A nanobody against a galectin from Caenorhabditis bovis

Let's begin with the surface our nanobody covers on a Caenorhabditis bovis galectin, or possibly one domain of it. It is a patch of strands and loops bearing tyrosines, tryptophans and leucines, along with a glutamate and an arginine.

Here is the target: MADGDEFIITAKLFEQNQLSRARALFELYSSSGAIILHFRHDFETPSQKKKIVLNSWSVWGWGNELHHASPFKPGQHVKIHVKKLGDIYEITLTDGVVLTFPHRFSDTQNPTSFYYLGDWTFSKIQMICAKRNSESE

And our starting binder: QVQLQESGGGLVQAGGSLRLSCAASGNSDDLNLVGWYRQAPGKEREFVAAINHGGSTLYADSVKGRFTISRDNAKNTVYLQMNSLKPEDTAVYYCASITYDYWGQGTQVTVSS

Folding the sequences together gives this model.
């Protein structure tokens, strides 16, 4: 995933009575196996407040969590856009809210694989590649 | 929910080898990133090695070249091959699902001089 590339997820969150771990998440990995971006929606439960958590992971452990209010609801169909913009990731949520997350790794450690888990089902995953130097017109 | 069970620990002479296993039961999707950690008496738990869903591996500098992490998705099992063991490798070794932050009970490895 290079600068200007966009990753688009279309998914459906589970209904409240279908929750298992009460979390829905995806992760972008580097080729070395580090988690460059951990995106998690936590469902509301008696022991857990609804929120979005952003983080990264390496041999040094989890980084500092960034927390945001989550606009998602059980059973909702959601579309999430992730765009790489140099030293940040711009994450656009279904309601148009935009979150940012810093690229915490070197310029040469970019996302190369994607994985998702938790209480949602994916219907579509798209990679939109930014225009490269090969196009002059 | 996945449950993790470590095995293969024991007593070994310095320079010897052991192979640890981490068997998972339950949903295999929970094994997207699995790690081995270790804790020696009086020390903090430290990272040893990790392997992700696609087979990419990470190692602590102290074990690089001596330890090899691998996975068998058909058996839902992650392995840690430990070669050229040193007394400093003596610890309880834990397997963990890093994304979900849950841990096995640990297996003792003791390396005698």
């Amino acid at each position: 995933m290079a600068d200007g590339d966009e990753f688009i997820i279309t998914a459906k969150l589970f209904e409240q009575n279908q929750l298992s771990r009460a979390r829905a998440l995806f992760e972008l990995y580097s080729s070395s196996g580090a988690i460059i971006l951990h995106f998690r929606h936590d469902f509301e439960t008696p022991s857990q407040k609804k929120k979005i958590v952003l983080n990264s992971w390496s041999v040094w452990g989890w980084g500092n969590e960034l927390h945001h209010a989550s606009p998602f609801k059980p059973g909702q169909h959601v579309k999430i856009h992730v765009k790489k913009l140099g030293d940040i990731y711009e994450i656009t949520l279904t309601d148009g809210v935009v979150l940012t997350f810093p690229h915490r790794f070197s310029d040469t450690q970019n996302p190369t694989s994607f994985y998702y888990l938790g209480d949602w089902t994916f219907s579509k995953i798209q990679m939109i590649c930014a225009k490269r130097n090969s196009e002059s017109e | 929910q996945v449950q993790l069970q470590e095995s293969g620990g024991g007593l070994v002479q310095a320079g010897g080898s052991l192979r640890l296993s981490c068997a998972a039961s339950g949903n295999s999707d929970d094994l997207n990133l699995v790690g081995w950690y270790r804790q020696a008496p009086g020390k903090e738990r430290e990272f040893v090695a990790a392997i992700n869903h696609g087979g990419s591996t990470l190692y602590a500098d102290s074990v690089k070249g001596r330890f090899t992490i691998s996975r068998d998705n058909a058996k839902n099992t992650v392995y840690l091959q430990m070669n050229s063991l040193k007394p400093e490798d003596t610890a309880v070794y834990y397997c963990a699902s890093i994304t979900y932050d849950y841990w096995g009970q640990g297996t003792q490895v003791t390396v005698s001089s």

Numbering runs sequentially along each chain, with no antibody scheme, and mutations are always in the binder. Every structure and outcome here is a model's prediction, plausible but untested by experiment. Each design modifies the best so far, the incumbent.

We start in CDR1 with D29→E + D30→E. D29 grazes target Y115 and L117, while D30 forms a salt bridge with target R21. Predicted binding strength grows, making this the incumbent. E30 keeps the bridge, and E29's backbone hydrogen-bonds to target Y115. Longer acids may let the loop settle better, though we cannot credit either alone.

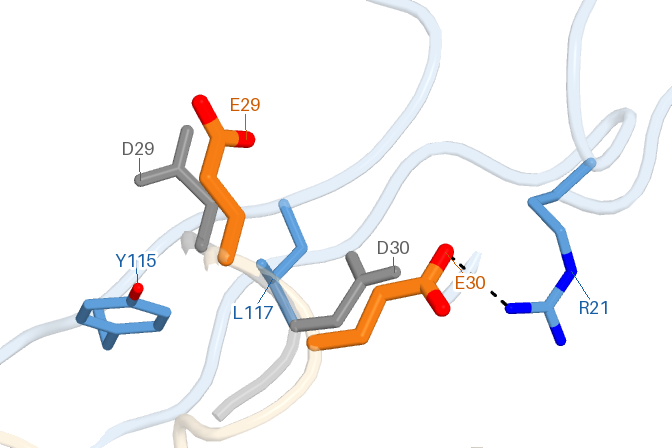
D29→E + D30→E near target R21, Y115 and L117, with old side chains gray, new ones orange and target residues blue. Dashes in these pictures mark polar contacts in a single prediction; the text counts only contacts that most of the models share.

Next comes E29→P + N52→K + I98→V + Y102→F. On the target, the old residues touch Y115, Y29, the W57/W62 pair and R21, respectively. Binding drops sharply, per the model. No reliable pose emerges, so contacts cannot tell us why.

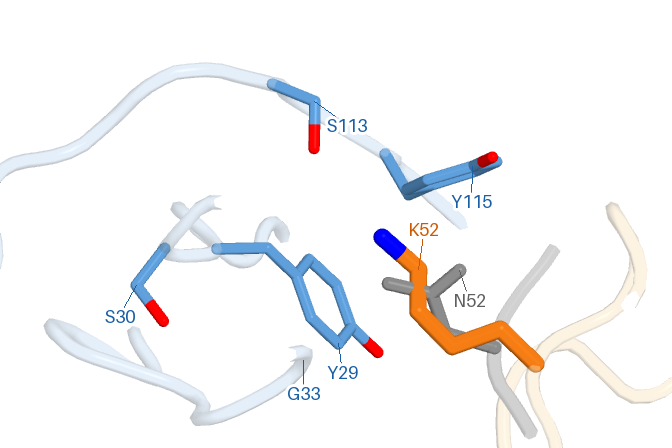
N52→K near target Y29, G33 and Y115.

Consider L58→F + T99→Q + Y100→N + Y102→D. L58 rests against target S32, G33, W57 and V59; the others, in CDR3, cover target R21, L25, E27 and L117. This binder is predicted to underperform the incumbent badly. F58 keeps its neighbors and D102 pairs with target R21, but position 99 loses target L25 and E27, and position 100 loses target L117. Those losses probably outweigh the new salt bridge.

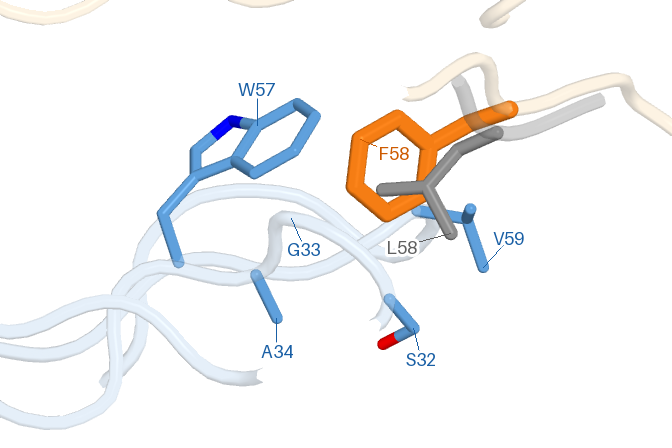
L58→F among target S32, G33, A34, W57 and V59.

Now take N32→H. N32 hydrogen-bonds to target E27 and Y29 and lies against target Y115 and L117. With this mutation, the complex is expected to be less stable. Histidine keeps those partners, but binder S56 and T99 lose their hydrogen bonds, perhaps because the ring nudges the binder aside.

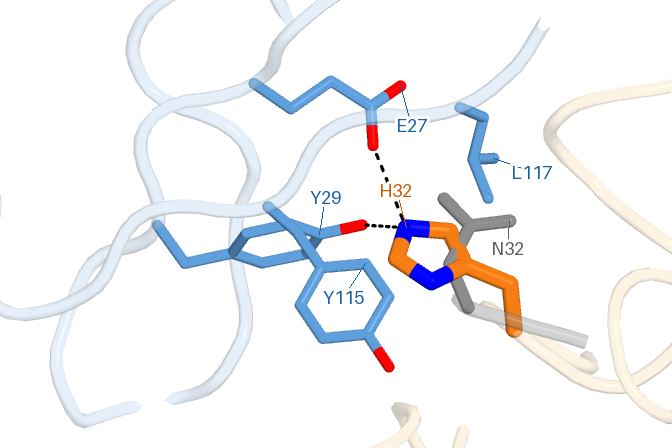
N32→H beside target E27, Y29, Y115 and L117.

What about N32→D, starting from those same contacts? Computed binding strength shrinks greatly. Aspartate loses the hydrogen bonds and puts a negative charge beside target E27, so repulsion is the likely cause.

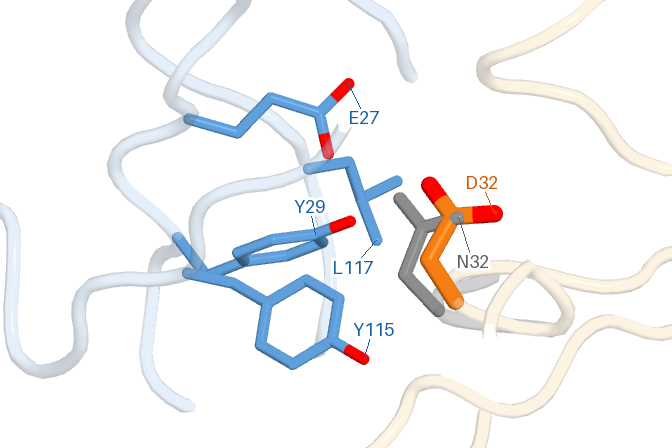
N32→D beside target E27, Y29, Y115 and L117.

In CDR2, H53→F replaces a ring lying against target Y29 and Y115. Modelled binding rises, and we have a new incumbent. F53 touches the same tyrosines, which presumably prefer a less polar neighbor of similar size.

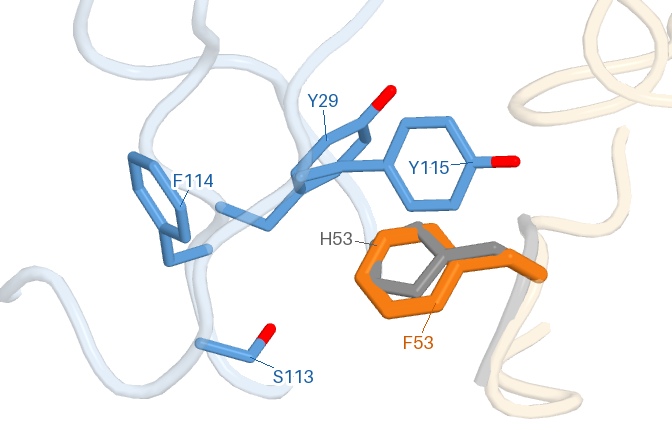
H53→F with target Y29, F114 and Y115.

Now consider N32→H + Y100→F. N32 bonds to target E27 and Y29, and Y100 leans on target R21, L25 and L117. This binder roughly matches the incumbent in predicted affinity and is not kept. H32 loses the bond to target Y29, while F100 retains its neighbors. Since histidine hurt earlier, F100 may be compensating, though the background now includes F53 too.

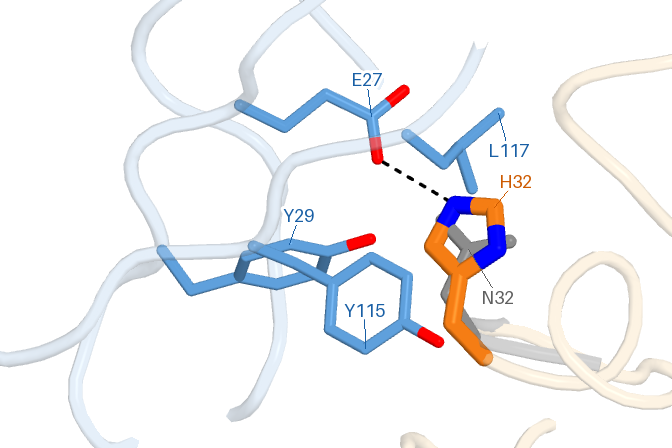
N32→H with target E27, Y29, Y115 and L117.

Our next design is E29→R + L33→I + F53→Y + S56→H. E29 and S56 hydrogen-bond to target Y115 and S31, respectively; L33 touches target Y29, I35 and W57, and F53 both target tyrosines. The complex is predicted to become less stable. R29 gains contacts and H56 trades its bond for packing, but binder positions 33, 52 and 53 all lose target Y29, which may explain the decline.

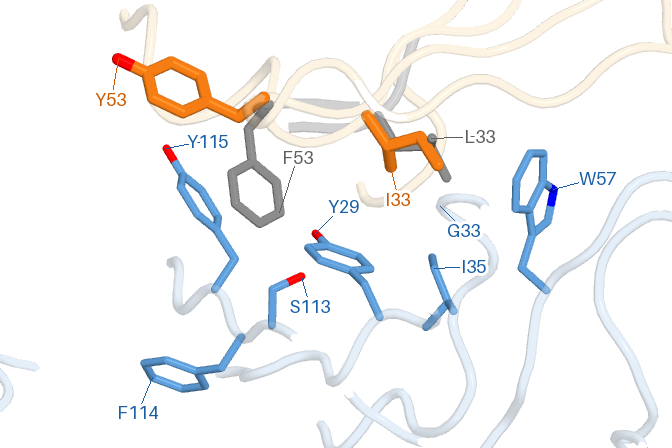
L33→I + F53→Y near target Y29, I35, W57 and Y115.

Take T99→E, where threonine touches target L25 and hydrogen-bonds to target E27. Predicted binding strength shrinks. E99's backbone bonds to target R23, but its charge sits near target E27, and binder L33 and F53 slip off target Y29. Repulsion again seems likely.

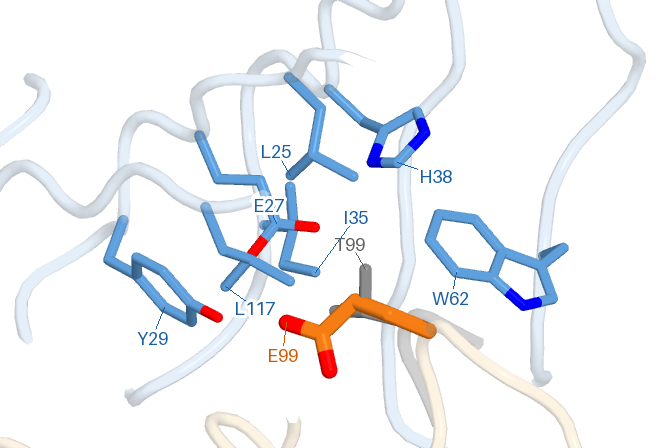
T99→E near target L25, E27 and W62.

Now try E29→Y + L33→Y + F53→Y + T99→L. Together, the old residues engage target L25, E27, Y29, I35, W57 and Y115. Binding drops steeply in the model, which cannot place the binder with confidence. Crowding at binder position 33 is one guess, without contacts to support it.

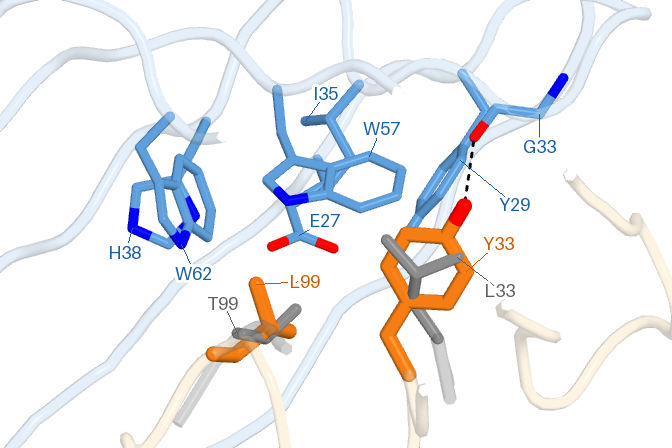
L33→Y + T99→L near target E27, Y29, W57 and W62.

Y59→G removes a side chain that only brushes target V59. The binder is predicted to be about level with the incumbent, which stays. Glycine is just as peripheral, suggesting this position contributes little.

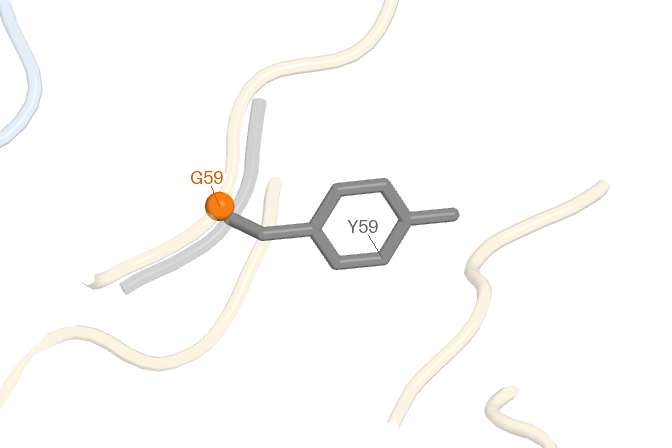
Y59→G, with no target residue near enough to draw.

Next is S28→T + S56→A + T99→V + Y100→F. S28 has no lasting contact, S56 and T99 hydrogen-bond to target S31 and E27, respectively, and Y100 meets target R21, L25 and L117. With these mutations, the modelled complex is more stable, and all four carry forward. T28 stays free, A56 touches target S32, V99 meets target E27 and W62, and F100 keeps target L25 and L117. Binder E29 gains a salt bridge to target R21. Compact nonpolar packing may repay the lost hydrogen bonds, but no mutation is isolated.

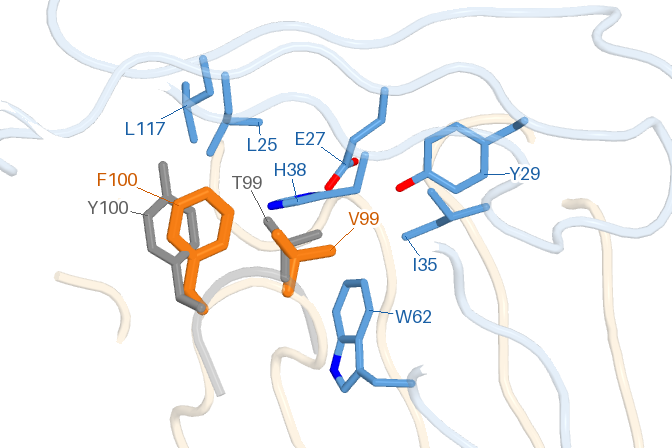
T99→V + Y100→F near target L25, E27, W62 and L117.

Consider N52→L + F53→W. Both old residues touch target Y29, and F53 also reaches target F114 and Y115. Computed binding strength falls a long way. L52 meets target Y29 and G33, but W53 finds no stable contact. Tryptophan may be too large, although leucine could share the blame.

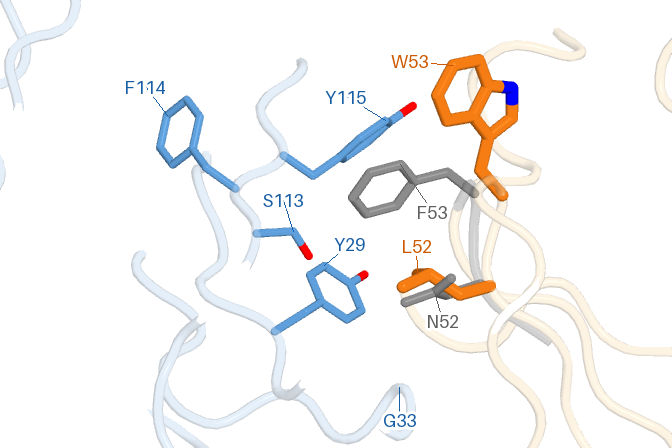
N52→L + F53→W near target Y29, G33, F114 and Y115.

Now L58→F + I98→P. L58 spans target S32 to A34, W57 and V59, while I98 rests on target W57 and W62. Binding plunges, per the model, leaving no trustworthy pose to inspect. Proline might distort CDR3, but we cannot separate the mutations.

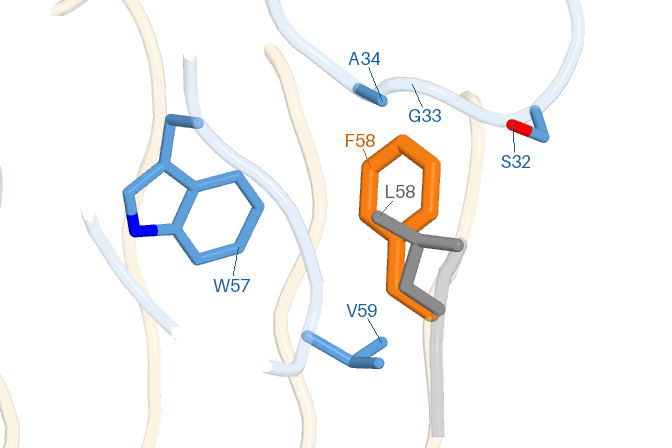
L58→F, laid onto the earlier design's pose, near target S32, W57 and V59.

Take E29→Q + A50→L + L58→Y + V99→I. E29 bridges to target R21, A50 and L58 both touch target W57, and V99 meets target E27 and W62. This binder is predicted to fall far short of the incumbent. Its placement is uncertain, so crowding around the target's tryptophans is only a hypothesis.

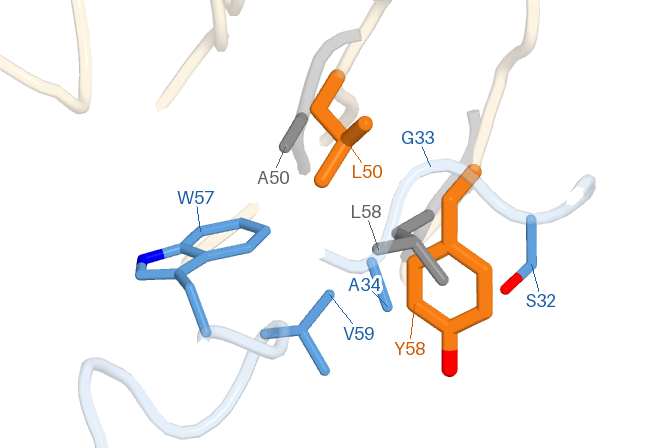
A50→L + L58→Y near target G33, W57 and V59.

Back in CDR1, N27→S changes a residue that skims target R21. The complex is expected to be about as stable as before, and the incumbent stays. Serine also makes only glancing contact, which probably explains the indifference.

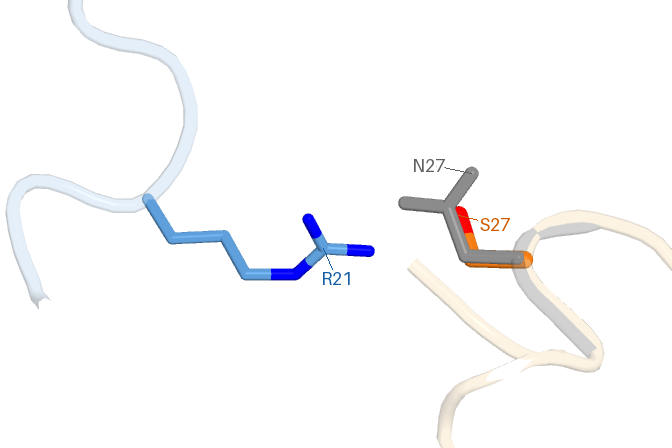
N27→S near target R21.

Our best design therefore carries S28→T + D29→E + D30→E + H53→F + S56→A + T99→V + Y100→F. It is predicted to bind far better than the start, with a confidently modelled interface.

Here is its sequence: QVQLQESGGGLVQAGGSLRLSCAASGNTEELNLVGWYRQAPGKEREFVAAINFGGATLYADSVKGRFTISRDNAKNTVYLQMNSLKPEDTAVYYCASIVFDYWGQGTQVTVSS

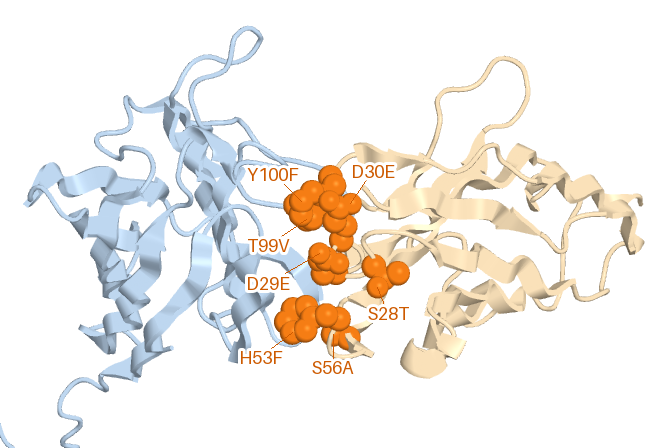
The final complex, target pale blue and binder pale orange, with side chains that differ from the start as orange spheres.

So what does this target want? The predictions favor glutamates at binder positions 29 and 30 facing target R21, and a neutral asparagine at 32 bonding to target E27 and Y29. They favor phenylalanine at binder position 53 against target Y29 and Y115, the only gain traced to a single mutation. Binder L33, F47, A50, L58 and I98 supply nonpolar cover for target W57. Small A56, compact V99 and aromatic F100 are favored within a combined change, meeting target S32, W62 and the L25/L117 pair, respectively.

The predictions argue most clearly against acids at binder positions 32 and 99, near target E27. More tentatively, since those mutations come in groups, they discourage losing contact with target Y29, putting prolines in the contacting loops, and adding bulk at binder positions 33, 50, 52, 53 or 58.